# Changing a nanobody against a DUF7344 domain-containing protein

The target is a DUF7344 domain-containing protein from Natrialbaceae.

Target sequence: MVERLRLEQVDTPEFLDGIHALLADSTRRNALRHLTTYSGPVTVYRLTTELAAAEYRIPTTDVQPEQRREIDLLLRHAHLPVLRDAGLLEWDRDRDLVSLTSLLDHLSVTIASPHNVLDISVSSRLELS

Starting nanobody, numbered sequentially along the chain: EVQLVESGGGLVQAGGFLRLSCELRGSVSDDDPVAWFRQAPGKEREFVAGMFSKTYYMEFVKGRFTISRDNAKSTVYLQMSSLKPEDTAIYFCARFVPDEGSDDYGDIEYWGRGTQVTVSS

All structures and binding effects described here are computed predictions, not laboratory measurements.

## S53D

The binder's S53, in CDR2, hydrogen-bonds to target E70 through both backbone and side chain. With aspartate here, the candidate ranks about level with the starting design, which remains the reference. D53 forms a salt bridge with target R69 but sits near the negative E70, so attraction and repulsion may cancel.

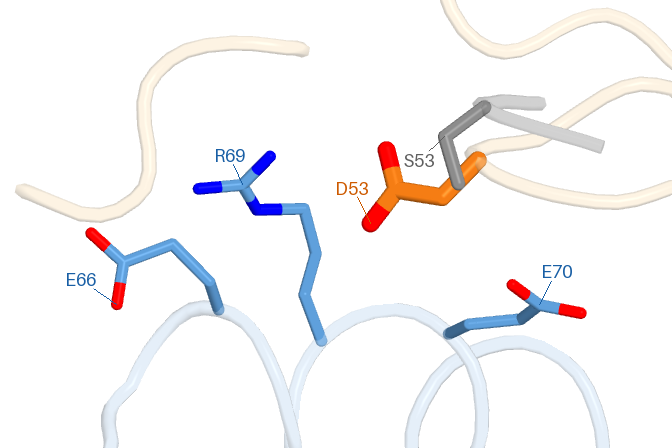
S53D beside target E66, R69 and E70, with the old side chain gray, the new one orange and target residues blue. Throughout, dashed lines are the polar contacts of just the one model drawn; the text follows the consensus of the predictions, so the two can differ.

## F52L

F52, also in CDR2, rests against E70, L73 and L74 on a target helix. Leucine ranks better, and this candidate becomes the reference. L52 touches the same residues, so the contacts do not explain the gain, though a smaller aliphatic side chain may fit the target's leucines more comfortably.

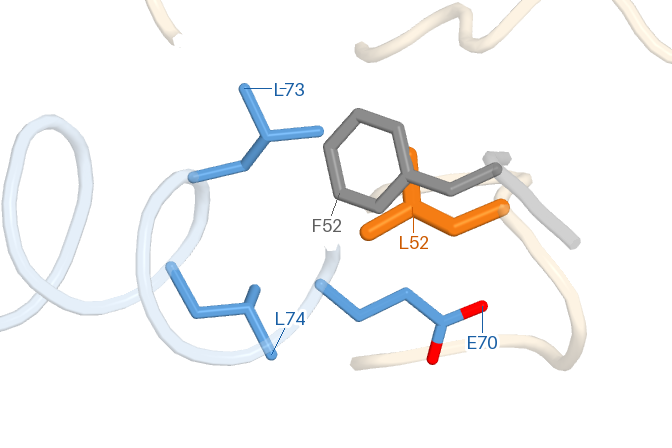
F52L with target E70, L73 and L74.

## S53G+I108V

The binder's S53 hydrogen-bonds to target E70, while I108 in CDR3 leans on target H77. Shortening both leaves the ranking about unchanged, and neither change is kept. The new residues only graze their partners, but binder K54 gains a backbone hydrogen bond to E70 and binder P33 meets target R69 and L73, perhaps compensating.

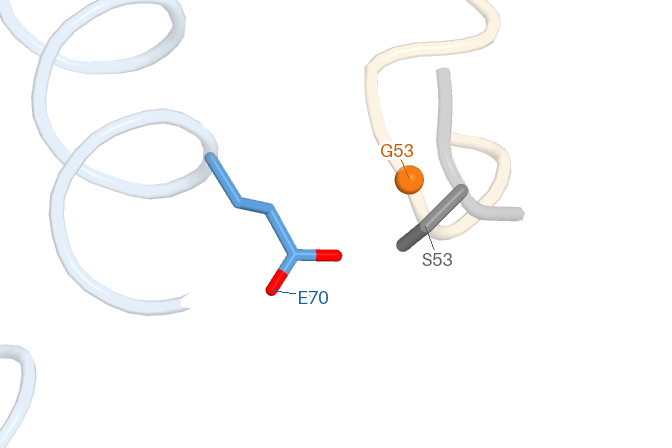
S53G with target E70.

## D31Y+F96P

D31 in CDR1 has no lasting target contact, whereas F96 in CDR3 lies against target L73 and H77. The pair ranks worse and is dropped. Y31 finds no steady partner, P96 keeps only L73, and binder S53 loses its backbone bond to target E70. Losing the ring against H77 is a plausible cause, although neither change is tested alone.

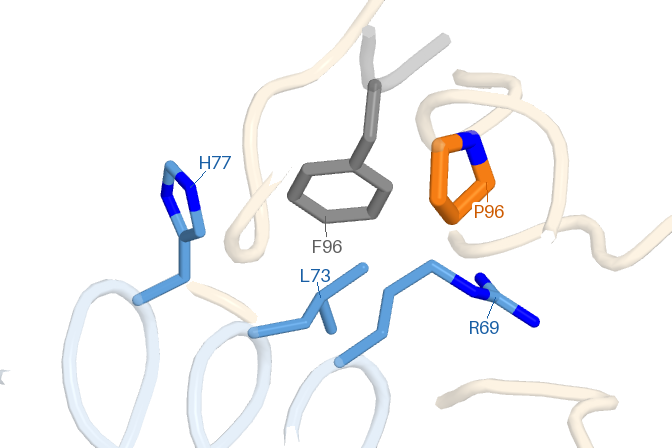
F96P with target R69, L73 and H77.

## E59L

In the reference, E59 of CDR2 only brushes target A24. Replacing it with leucine gives a worse ranking, so glutamate stays. L59 actually packs more closely against A24, showing that added contact need not help. A hydrophobic group may be poorly suited to the neighborhood of the target's charged D25 and R28.

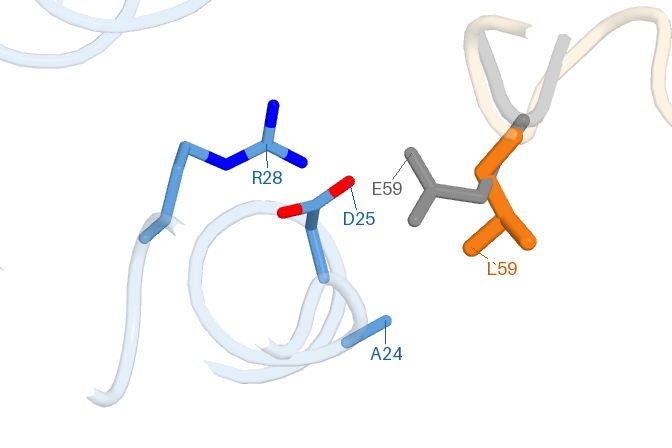
E59L with target A24, D25 and R28.

## Y105D

Y105 in CDR3 lies along target R69 and hydrogen-bonds to its backbone. The aspartate candidate roughly ties with the reference and is set aside. D105 forms a salt bridge with R69, and binder V97 adds a backbone hydrogen bond to it, apparently an even trade for the tyrosine's contacts.

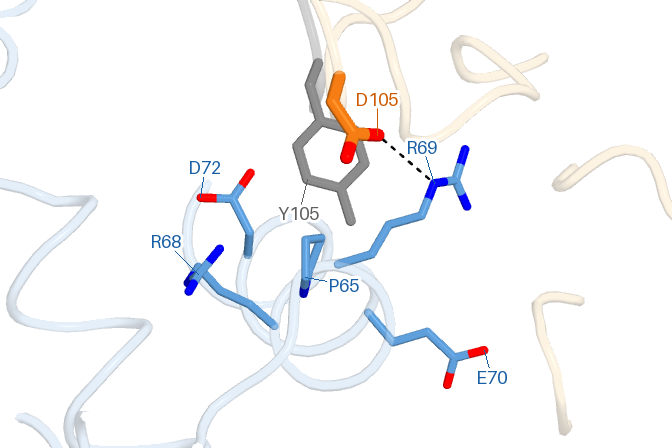
Y105D with target P65, R68, R69, E70 and D72.

## V28F+Y105L

V28 in CDR1 makes no consistent target contact, and binder Y105 still holds target R69. Together these changes rank better, and both enter the reference.

Neither new residue steadily touches the target. Instead, binder D32 gains a salt bridge with R69 and binder P33 settles against target R69 and L73, while binder G106 and I108 release target H77. The benefit may come from loop rearrangement, but cannot be assigned to either change.

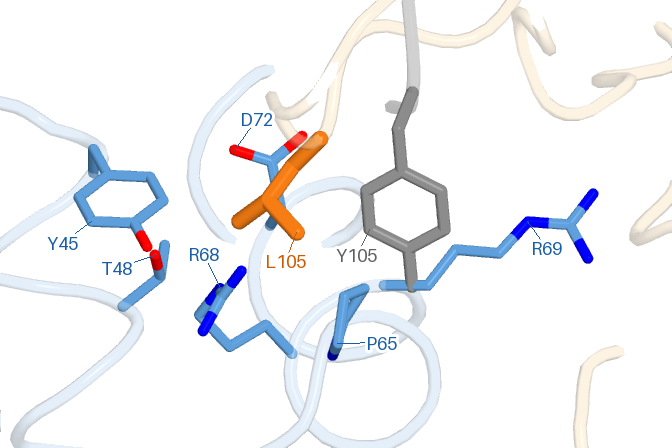
Y105L, with the old binder laid onto the new pose, near target P65, R68, R69 and D72.

## L52Y+S53H

The binder's L52 contacts target E70, L73 and L74, and its neighbor S53 hydrogen-bonds to E70. This candidate ranks worse, leaving the reference in place. Y52 keeps the same partners, but H53 rests on E70 without hydrogen bonds, and binder E59 loses a salt bridge with target R28. Since the earlier candidate with glycine at 53 holds its rank, crowding by two rings seems likelier than loss of the serine's bonds alone.

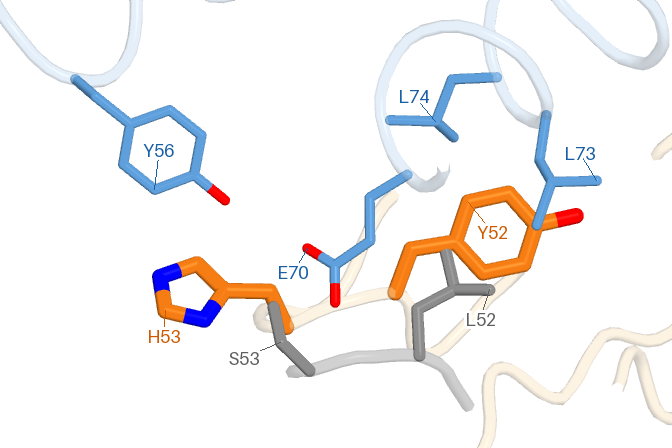
L52Y+S53H with target E70, L73 and L74.

## P33S+E59P

P33 in CDR1 sits against target R69 and L73, while binder E59 pairs with target R28, near the like-charged target D25. The ranking is far worse, and both changes are discarded. S33 scarcely reaches L73, P59 only skims target A21 and R28, and binder L52 also loses L73. Weakened packing around L73, the lost charge pair or proline's constraint on the backbone could each contribute.

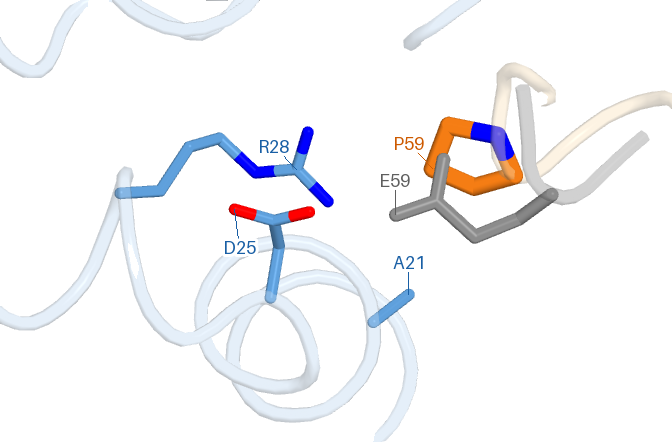
E59P with target A21, D25 and R28.

## D32N+V97Y

D32 in CDR1 forms a salt bridge with target R69, which V97 in CDR3 just grazes. The changes make little difference to the ranking and are not retained. N32 hydrogen-bonds to R69, and Y97 remains marginal, suggesting that the charge at 32 is dispensable.

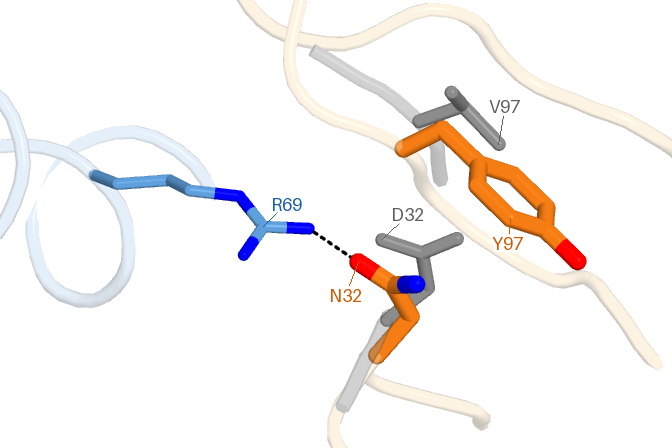
D32N+V97Y with target R69.

## F96Y+V97A

The binder's F96 contacts target L73 and H77 and makes a backbone hydrogen bond to target R69, which binder V97 lightly touches. Ranking far worse, this candidate is rejected. Y96 keeps the packing but not the bond, and A97 has no stable contact. Binder D32 and P33 also lose R69, and binder L52 loses L73. The added hydroxyl, the smaller neighbor or both may disturb how the loops sit.

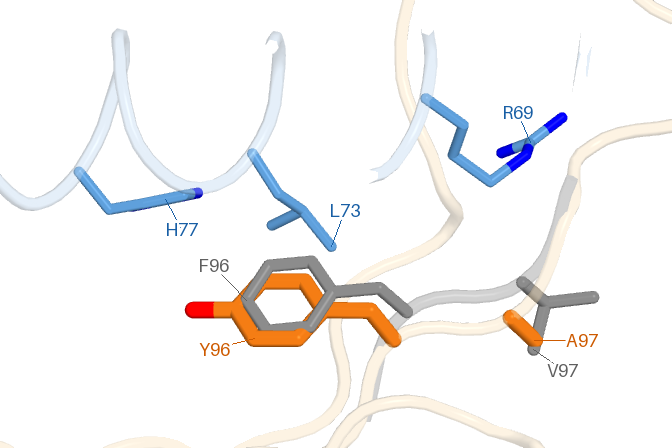
F96Y+V97A with target R69, L73 and H77.

## L105G

L105 in CDR3 has no regular partner on the target. Glycine ranks about the same, so the reference keeps leucine. G105 makes no steady contact either, and the salt bridge from binder D32 to target R69 disappears. Neither that bridge nor the leucine side chain appears essential.

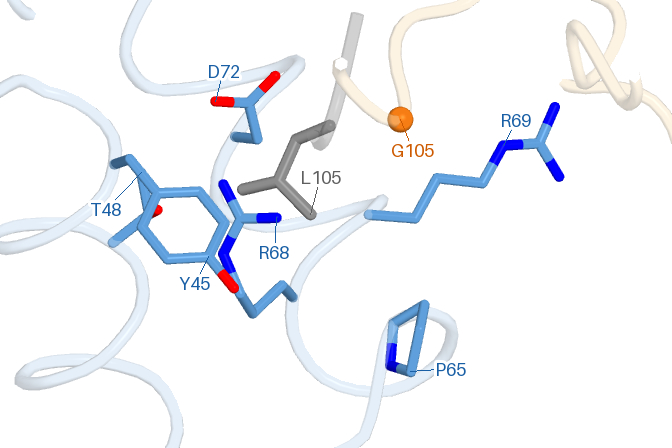
L105G with target P65, R68, R69 and D72.

## V97R+P98E

In CDR3, V97 brushes target R69 and P98 packs against it. The charged pair ranks worse and is not adopted. Both R97 and E98 make only glancing contact with R69. Removing proline may loosen the loop, and the new arginine may be unwelcome beside another positive charge.

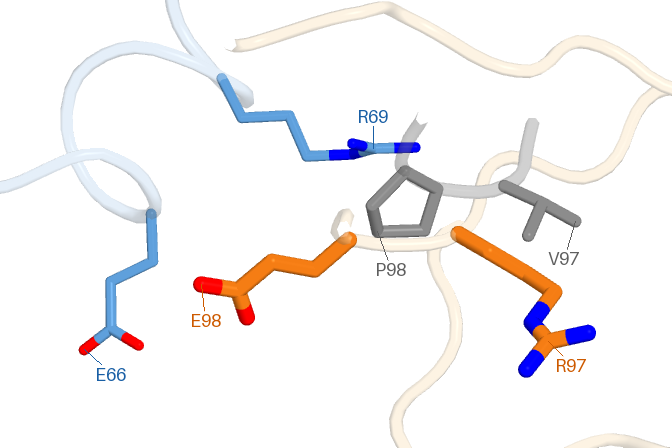
V97R+P98E with target E66 and R69.

## L105G+D107Y

The binder's L105 lacks a steady contact, while D107, also in CDR3, lies against target R69 and forms a salt bridge with it. This combination ranks better and becomes the reference.

Y107 spans target R69 and L73. Binder G105 and G106 make backbone hydrogen bonds to R69, binder D104 makes one to target R68, and framework W111 meets target H77. Meanwhile, binder D32, P33 and F96 give up contacts with R69. Because L105G alone is neutral, D107Y probably drives the gain by extending the packing, perhaps helped by glycine's flexibility.

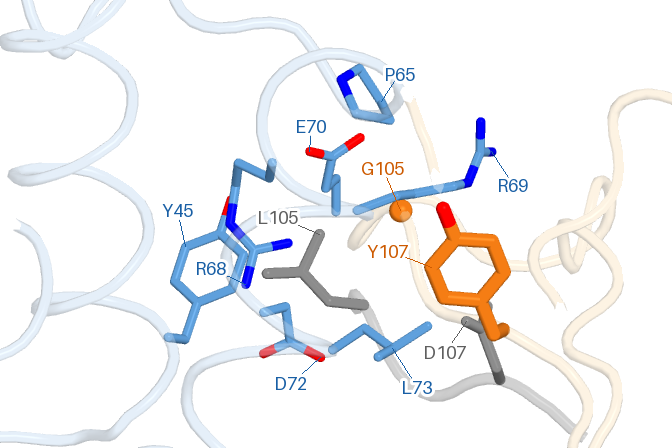
L105G+D107Y with target R68, R69 and L73.

## Y56F+Y107I

Y56 in CDR2 hydrogen-bonds to target E70 and packs against it and L74, while binder Y107 covers target R69 and L73. The ranking hardly moves, and the reference stands. F56 contacts target L74 and H79, and I107 keeps the tyrosine's partners, although binder G106 loses its bond to R69. Packing seems to matter more than either hydroxyl.

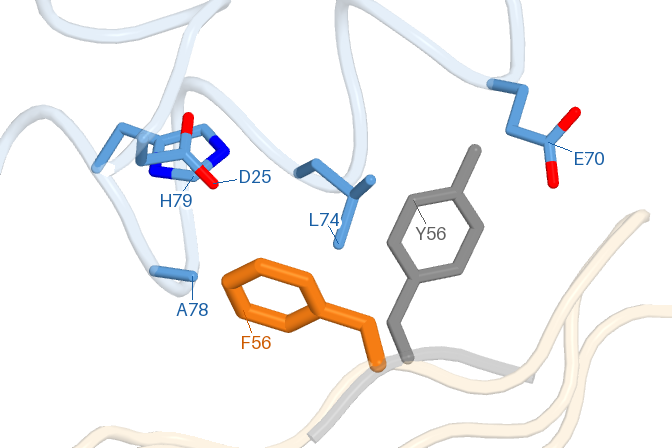
Y56F with target E70, L74 and H79.

## V28F+F52L+Y105G+D107Y

The best design carries these four changes and ranks far better than the start. Its interface is predicted with moderate confidence.

Final sequence: EVQLVESGGGLVQAGGFLRLSCELRGSFSDDDPVAWFRQAPGKEREFVAGMLSKTYYMEFVKGRFTISRDNAKSTVYLQMSSLKPEDTAIYFCARFVPDEGSDDGGYIEYWGRGTQVTVSS

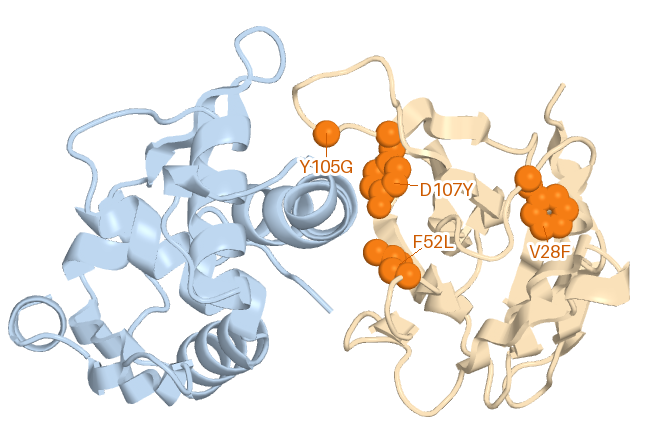
The final complex, with the target pale blue, the binder pale orange and side chains that differ from the start as orange spheres.

The predictions favor a binder that covers the target's helical surface from R69 to A78. On the binder, L52, Y56, F96 and Y107 pack around target L73 and L74, supported by P33, while framework F37, F47 and W111 meet target H77. Leucine is preferred over phenylalanine at 52. An aromatic ring suits 56, and 107 seems to want an uncharged side chain that reaches L73, such as tyrosine or isoleucine.

Around this core, the models favor a small residue at binder position 53, beside target E70, and CDR3 backbone hydrogen bonds to target R68 and R69, which need no side chain at 105. Salt bridges to R69 bring no clear predicted advantage.

The predictions argue against leucine at binder position 59. They also disfavor paired rings at 52 and 53 and replacements of P33, F96 or P98, though that evidence comes only from combined changes.